Nanobody substitutions at the surface of a cyanobacterial response regulator

The target is a response regulator from Cyanobacteriota, possibly one domain of a larger protein: MQQILIAEDEPRITAFVEKGLRKFGYDTTIANNGYEALQFAQTRPFDVILLDLGLPGKDGWFVLDEIRRLKQQALVIIVTARDGESDRAESMRRGASDYITKPFRFSDLLACIQVHLSHRV

The starting binder is a nanobody (VHH) of 118 residues: EVQLVESGGGLVQPGGSLTLSCAASGSTFGIIFMAWYRQAPGKKRELVAGITTSGRIMYMDSVKGRFTISRDNAKNSVYLQMNSLRAEDTAVYYCAALVLGPTVEMYWGQGTLVTVSS

Backbone model:
């Protein structure tokens, strides 16, 4: 069963994403701040990490850098309200696999996950 | 059952252009993503370009600026404009559609050969 970390502090978004992903056979773990996200990423392997750059506590940029420093092999998909090309380019330079802006449709998120997971085969 | 019909492959000189077309039919479920993949002999099949129904686009790095993907949602069709073609673009190109039904399924076309050779 594919393991997905949802690093997001907005309860409506986490509930929406978790419900949809579980319906399609994913196991989900929710981190509501950057500190929790890092603690989970350090202690358990994940196939996908959905990371909001706007997390409270540790900022999302710091979390992304630390996930990559720890050599966590998960696909990291940025999910954020920021829509600037510079933020997209910077996240990709820091090792993100993809970048989705809020608001988003669940089907777009699911397509993104499926395409990137199929490439690892 | 989704059926994908591809066209547009062929032989072209380096620096030349081709347009690939693909139309999907037969689905009672939503097609959430359409894409072009390619496979050269002895290599893994790889994503070239993909596009969602909302217009979100992905490209492999080596084709950015040279290839353009577009989609006609009303016709369930996807197009790949390939410019500045290089020998390393030689491959069988496959149309793919990701369908969101009771499960998530990827459907594939039969492939169209693109050969870039002088």
């Amino acid at each position: 069963m594919q393991q997905i970390l949802i690093a997001e502090d907005e309860p409506r978004i986490t509930a929406f994403v978790e419900k949809g992903l579980r319906k399609f056979g994913y196991d989900t773990t929710i981190a509501n701040n950057g500190y929790e996200a890092l603690q989970f990423a350090q202690t358990r392997p994940f196939d996908v990490i959905l990371l909001d750059l706007g997390l409270p506590g540790k900022d999302g940029w710091f979390v992304l850098d630390e996930i990559r420093r720890l050599k966590q092999q998960a696909l990291v998909i940025i999910v954020t309200a920021r829509d600037g090309e510079s933020d997209r380019a910077e996240s990709m330079r820091r090792g993100a696999s993809d970048y989705i802006t809020k608001p988003f449709r669940f089907s777009d998120l699911l397509a993104c996950i499926q395409v990137h997971l199929s490439h690892r085969v | 059952e989704v059926q994908l019909v591809e066209s547009g492959g062929g032989l072209v000189q380096p620096g030349g252009s081709l347009t690939l077309s693909c139309a999907a039919s037969g689905s009672t479920f939503g097609i959430i993503f359409m894409a072009w993949y390619r496979q050269a002999p002895g290599k893994k099949r790889e994503l070239v370009a993909g596009i969602t129904t909302s217009g979100r686009i992905m490209y492999m790095d080596s084709v950015k600026g040279r290839f353009t993907i577009s989609r006609d949602n009303a016709k369930n069709s996807v197009y790949l404009q390939m410019n500045s073609l290089r020998a390393e673009d030689t491959a069988v190109y496959y149309c793919a559609a990701l369908v969101l039904g009771p499960t998530v399924e990827m459907y594939w076309g039969q492939g169209t050969l693109v050969t870039v050779s002088s």

The site centres on the target's C-terminal helix, from Ser107 to His119, with Phe24 on one side and the strand from Asp98 to Ile100 on the other. All three binder CDR loops reach it, as does framework residue Leu47. Numbering is sequential along each chain and follows no antibody scheme.

All structures and binding changes here are computational predictions, with no measurement to confirm them. Each candidate is made from the template, meaning the best design so far, and is compared with it. Substitutions are always in the binder.

The takeaway for Thr52→Ser + Leu100→Phe + Val104→Ala is that predicted binding deteriorates. In the template, binder Thr52 hydrogen-bonds to target Asp108, while binder Leu100 and Val104 both lie against target Phe24. The candidate has no reliable pose. Reshaping that hydrophobic cluster may be costly, but the three effects cannot be separated.

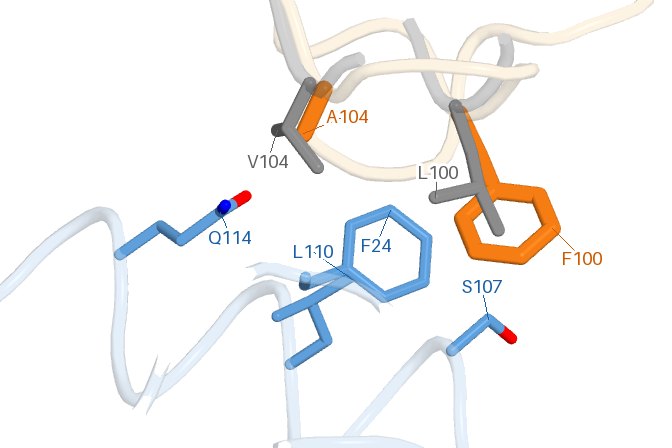
Val104→Ala and Leu100→Phe, with old side chains in gray, new ones in orange, and target Phe24, Ser107, Leu110 and Gln114 in blue. In every panel, a dashed line is a polar contact in that particular model; the text follows the consensus of the predictions, so the two can differ.

For Ser54→Asp, the computed result is a loss of binding relative to the template. Binder Ser54 hydrogen-bonds to target Asp108. The new contacts are uncertain, but aspartate would replace a hydrogen-bond donor with a negative charge beside another negative charge, so repulsion is a likely cause.

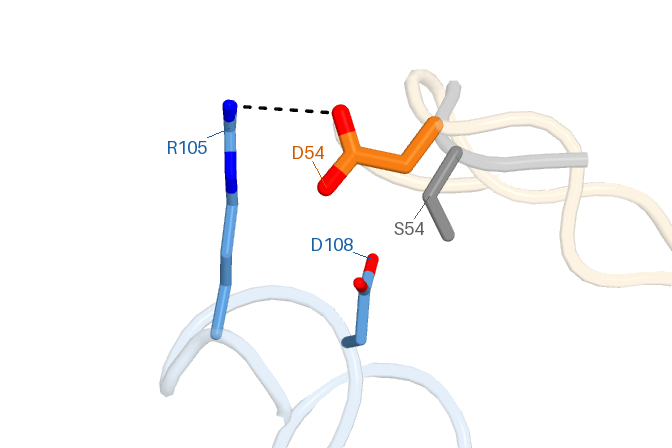
Ser54→Asp beside target Arg105 and Asp108.

What Ile32→Leu + Ser54→Phe + Pro102→Leu does to modelled binding is weaken it. Binder Ile32 rests on target Ser107 and Ala111, and binder Pro102 only grazes target Phe24. The candidate cannot be placed with confidence. Phenylalanine cannot keep the serine's hydrogen bond to target Asp108, which may be part of the loss.

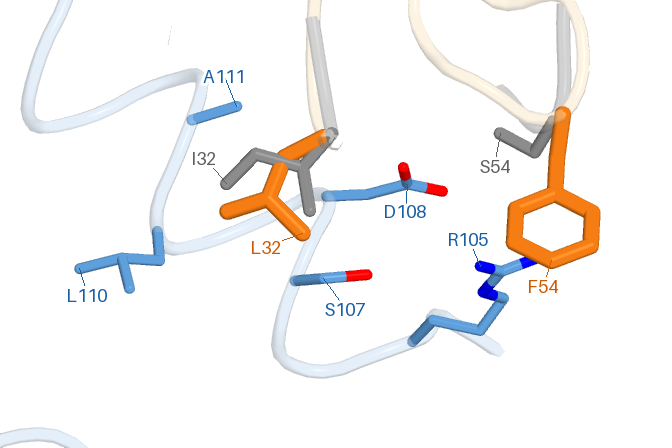
Ile32→Leu and Ser54→Phe laid onto the template's pose, near target Ser107, Asp108 and Ala111.

In the Arg56→Gln candidate, the binder's hold on the target is predicted to be weaker. Binder Arg56 forms a salt bridge with target Asp98 and a hydrogen bond to the backbone of target Tyr99, though it also sits near the like charge of target Arg88. No dependable pose emerges. Glutamine presumably gives up the salt bridge and offers too little in return.

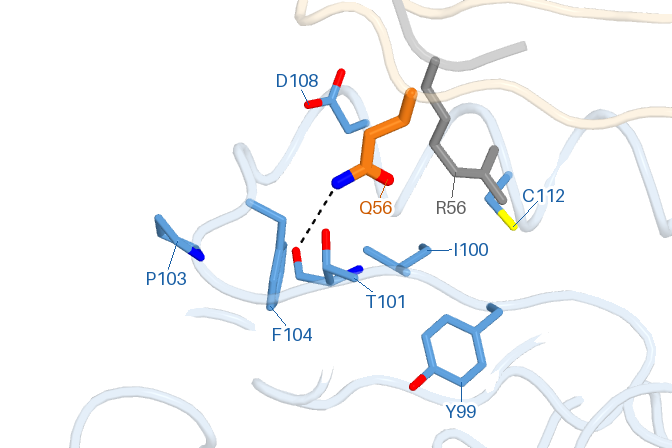
Arg56→Gln with target Tyr99, Ile100, Asp108 and Cys112.

By the model's reckoning, Phe33→Tyr makes a weaker binder than the template. Binder Phe33, in CDR1, presses against Ala111 and Val115 on the target helix. Where the tyrosine settles is unclear, but its hydroxyl adds bulk and polarity at a nonpolar spot that may have room for neither.

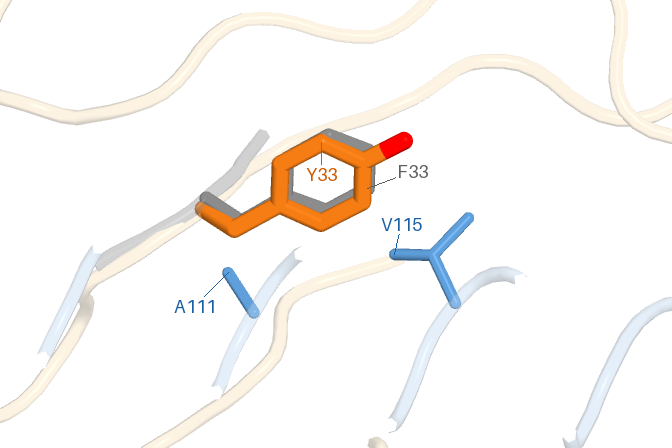
Phe33→Tyr opposite target Ala111 and Val115.

The Thr53→Trp + Leu100→Ile + Val104→Trp candidate shows poorer predicted binding. Binder Thr53 has no steady target contact, whereas binder Leu100 touches target Phe24 and binder Val104 nestles among target Phe24, Leu110 and Gln114. Tryptophan could overfill the valine's space, although an uncertain pose and simultaneous substitutions leave the cause open.

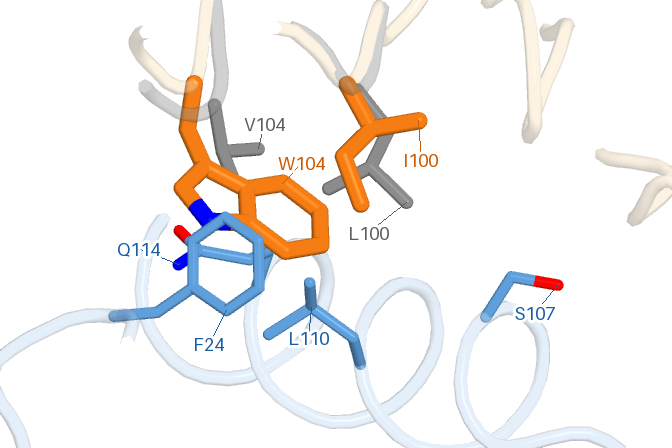
Val104→Trp and Leu100→Ile overlaid on the template's pose, with target Phe24, Leu110 and Gln114.

For Met58→Asp, the takeaway is that computed binding deteriorates. Binder Met58, in CDR2, lies against target Cys112, a good match for a flexible nonpolar side chain. The candidate finds no clear docking position. Aspartate probably loses that packing and is costly to remove from water.

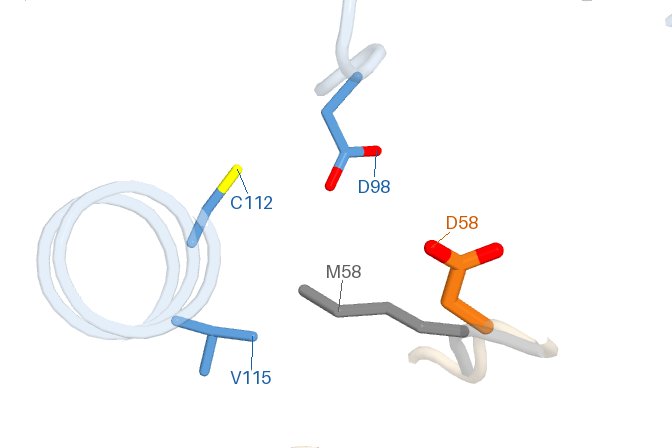
Met58→Asp laid onto the template's pose, near target Asp98, Cys112 and Val115.

When binding is modelled for Val104→Asn, the result is a loss relative to the template. Asparagine is close in size to the valine that meets target Phe24, Leu110 and Gln114, but it is polar. Its contacts are unresolved, yet the loss suggests that this CDR3 position needs hydrophobic character.

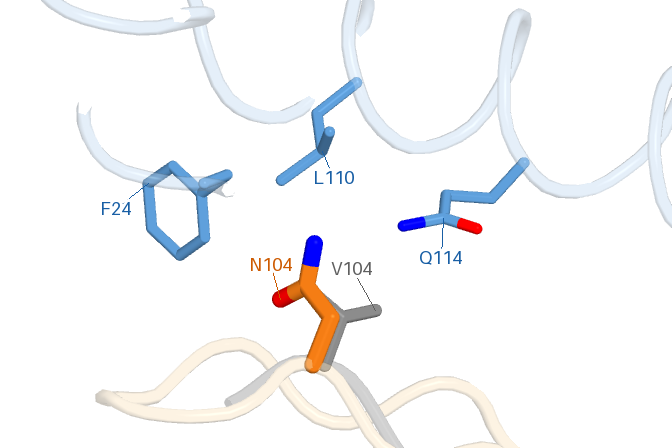
Val104→Asn among target Phe24, Leu110 and Gln114.

The expected effect of Ile32→Tyr + Thr52→Lys + Arg56→Ile is to weaken binding. The set replaces the binder's packing partner for target Ser107 and Ala111, a hydrogen-bond partner for target Asp108, and the salt-bridge partner for target Asp98. With so much disturbed and no trustworthy pose, no single substitution can be blamed.

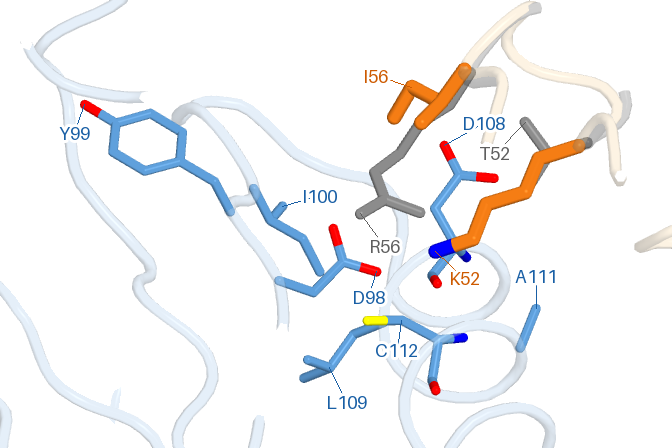
Arg56→Ile and Thr52→Lys overlaid on the template's pose, with target Asp98, Ile100 and Asp108.

With Arg56→Asn, the binder's modelled hold on the target is weaker. Asparagine cannot form the salt bridge to target Asp98 and may be too short to reach the backbone of target Tyr99. The pose is uncertain, but as with glutamine, a neutral amide seems a poor exchange for those contacts.

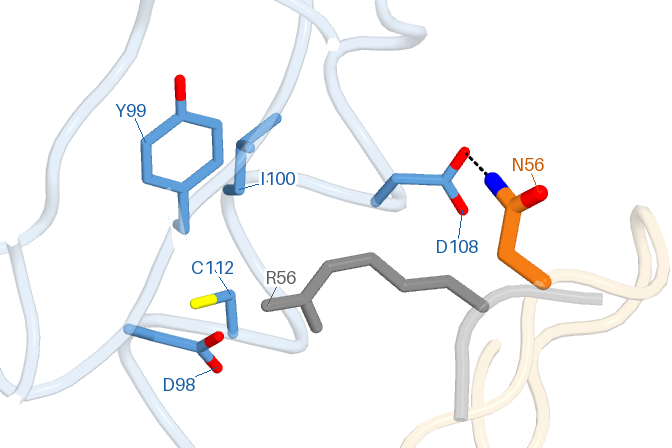
Arg56→Asn near target Asp98, Tyr99 and Ile100.

The model rates Leu100→Tyr a weaker binder than the template. Binder Leu100 makes a nonpolar contact with the ring of target Phe24. Tyrosine could in principle pair with that ring, but no convincing arrangement appears, and it may be too large or too polar here.

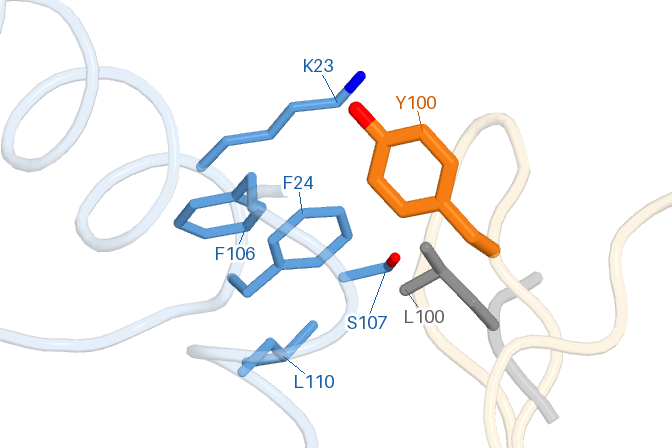
Leu100→Tyr with target Lys23, Phe24 and Leu110.

The Arg56→Phe candidate shows better predicted binding. The arginine's bonds to target Asp98 and Tyr99 disappear, along with its unfavorable proximity to target Arg88, and the new ring lies against target Ile100. Hydrophobic packing apparently repays the lost polar contacts in a way the two amides do not. This candidate becomes the template.

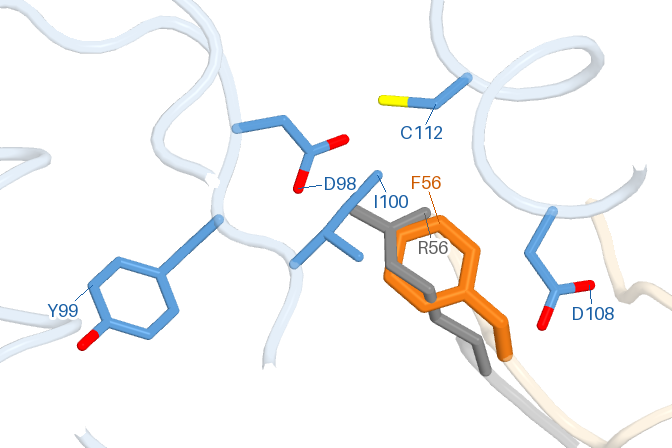
Arg56→Phe with target Asp98, Tyr99, Ile100 and Cys112.

The takeaway for Val104→Tyr is that predicted binding deteriorates sharply. In the new template, binder Val104 touches target Phe24 and Gln114. The candidate has no reliable pose, plausibly because a space suited to valine cannot take a long aromatic side chain.

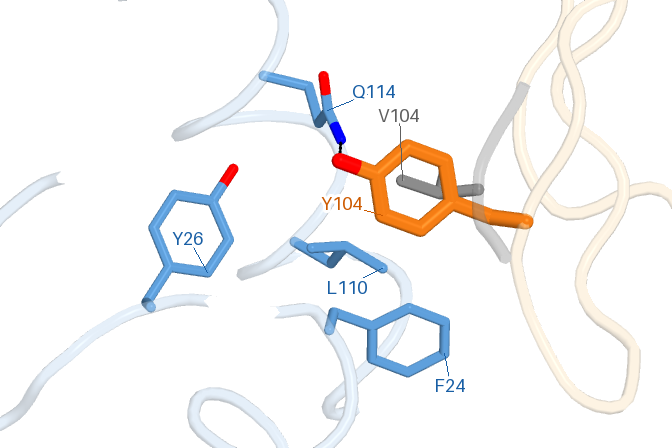
Val104→Tyr among target Phe24, Tyr26, Leu110 and Gln114.

Binding computed for Thr103→Tyr comes out as a loss relative to the template. Binder Thr103, in CDR3, only brushes target Phe24, and the tyrosine makes no lasting target contact. So small a change in contacts does not explain the result.

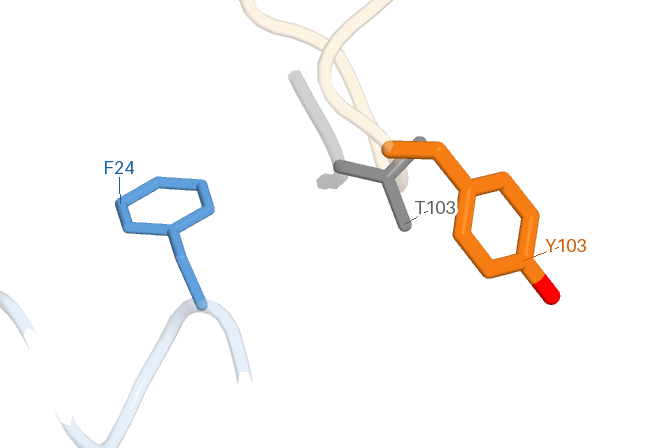
Thr103→Tyr shown with target Phe24.

What Ser54→Gly + Leu100→Asp + Thr103→Ser does to predicted binding is weaken it greatly. Binder Ser54 here leans on target Arg105 and hydrogen-bonds to target Asp108, and glycine has no side chain to do either. Aspartate would also put a charge where leucine covers target Phe24. Both could contribute, but the pose is unresolved and neither is tested alone.

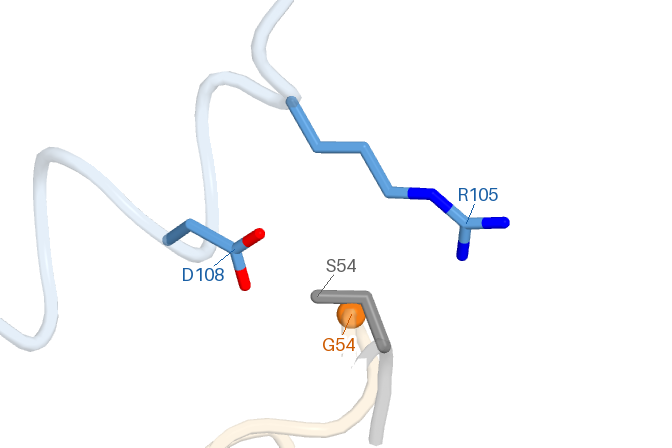
Ser54→Gly laid onto the template's pose, beside target Arg105 and Asp108.

In the Phe33→Ala candidate, the binder's computed hold on the target is far stronger. The phenylalanine presses on target Ala111 and Val115, while alanine hardly reaches Ala111. Elsewhere, binder framework residue Tyr37 gains a hydrogen bond to the backbone of target Val115. Binder Arg45 comes against target Arg120 despite their like charges, and binder Ile32 leaves target Ser107. The ring may have been propping the surfaces apart, so that removing it lets the framework settle onto the helix. Ala33 joins Phe56 in the template.

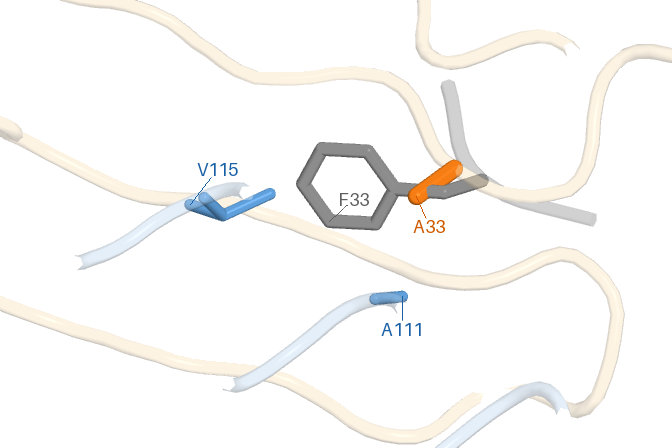
Phe33→Ala opposite target Ala111 and Val115.

By the model's reckoning, Met58→Tyr + Leu98→Trp + Leu100→Phe gives a far weaker binder than the template. Binder Met58 covers target Cys112 and Val115, binder Leu98 meets target Ala111 and Gln114, and binder Leu100 meets target Phe24. No credible pose results. Three larger, stiffer side chains probably crowd the interface, though their separate effects are unknown.

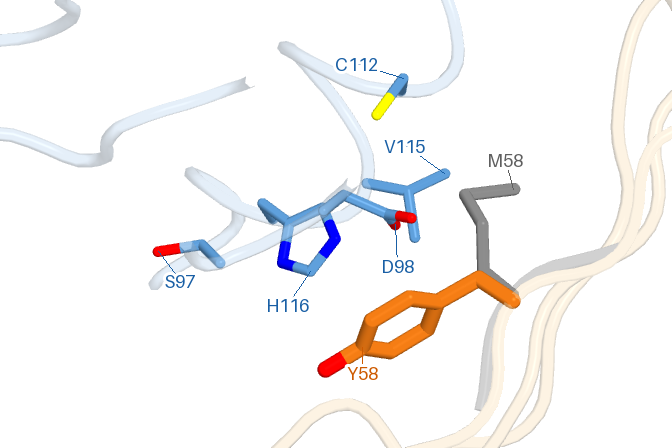
Met58→Tyr overlaid on the template's pose, near target Cys112, Val115 and His116.

The Leu100→Val candidate shows essentially unchanged predicted binding. Valine keeps the contact with target Phe24, although binder Val104 loses touch with target Leu110. A smaller aliphatic side chain seems adequate here but brings no advantage, so the template keeps Leu100.

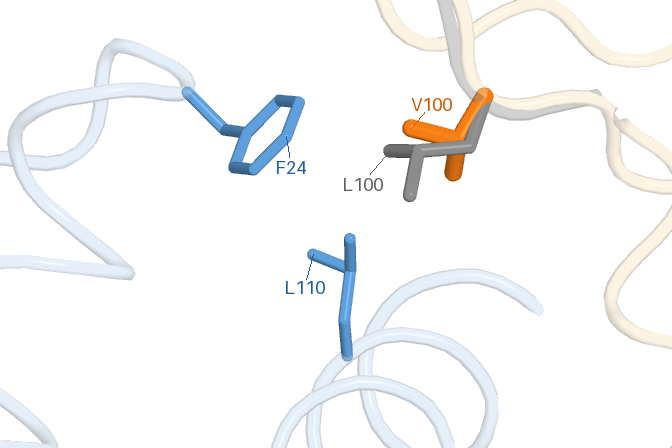
Leu100→Val beside target Phe24 and Leu110.

For Phe29→Ser + Ser54→Asn + Glu105→Thr, the takeaway is that modelled binding improves. Binder Asn54 retains the serine's contact with target Arg105 and hydrogen bond to target Asp108, and it adds packing against Asp108 and a hydrogen bond to target Ser107. Binder Tyr37 now meets target His119, while binder Arg45 and Trp108 leave target Arg120, ending the arginine pairing. Binder positions 29 and 105 have no steady target contact before or after. Asn54 is thus a plausible contributor, but it is not tested alone, and all three substitutions are carried forward.

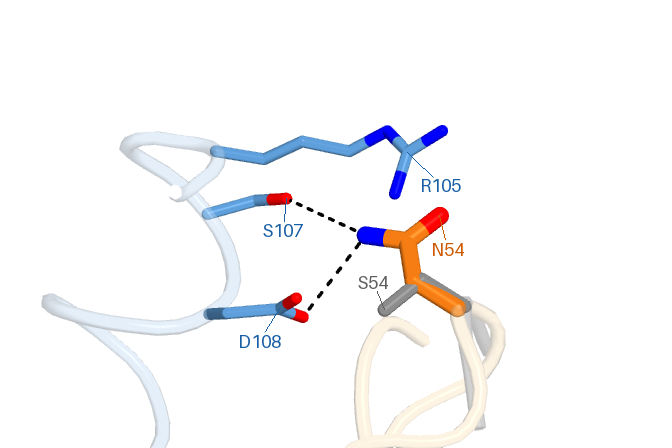
Ser54→Asn with target Arg105, Ser107 and Asp108.

The best design overall carries Phe29→Ser + Phe33→Ala + Ser54→Asn + Arg56→Phe + Glu105→Thr. It is predicted to bind far better than the start, and its interface is modelled with confidence.

Its sequence is: EVQLVESGGGLVQPGGSLTLSCAASGSTSGIIAMAWYRQAPGKKRELVAGITTNGFIMYMDSVKGRFTISRDNAKNSVYLQMNSLRAEDTAVYYCAALVLGPTVTMYWGQGTLVTVSS

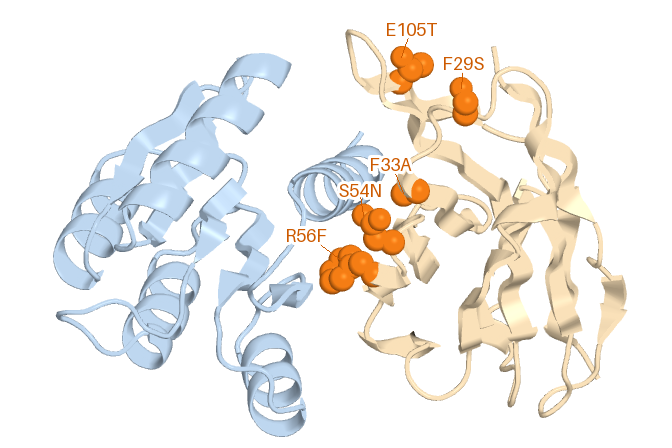
The whole final complex, with the target in pale blue, the binder in pale orange and the side chains that differ from the start as orange spheres.

The predictions favor a binder that lies close along the target's C-terminal helix. That appears to call for a small side chain at binder position 33, opposite target Ala111. The framework then shares the interface: binder Tyr37 hydrogen-bonds to the backbone of target Val115, and binder Leu47 rests on target Val115 and His116. Binder Lys64 adds a salt bridge to target Glu85, though it lies near the like charge of target Arg88.

In CDR2, the predictions favor neutral hydrogen-bond donors, binder Thr52 and Asn54, around target Asp108. Beside them, binder Phe56 and Met58 supply an aromatic ring and a flexible nonpolar chain for the patch formed by target Ile100, Cys112 and Val115. In CDR3, modest aliphatic side chains suit target Phe24, Leu110, Ala111 and Gln114: leucine at binder position 98, leucine or valine at 100, and valine at 104.

On the same predicted evidence, the binder should avoid aspartate at 54 or 58, amides at 56 or asparagine at 104, an aromatic ring at 33, and tyrosine at 100, 103 or 104.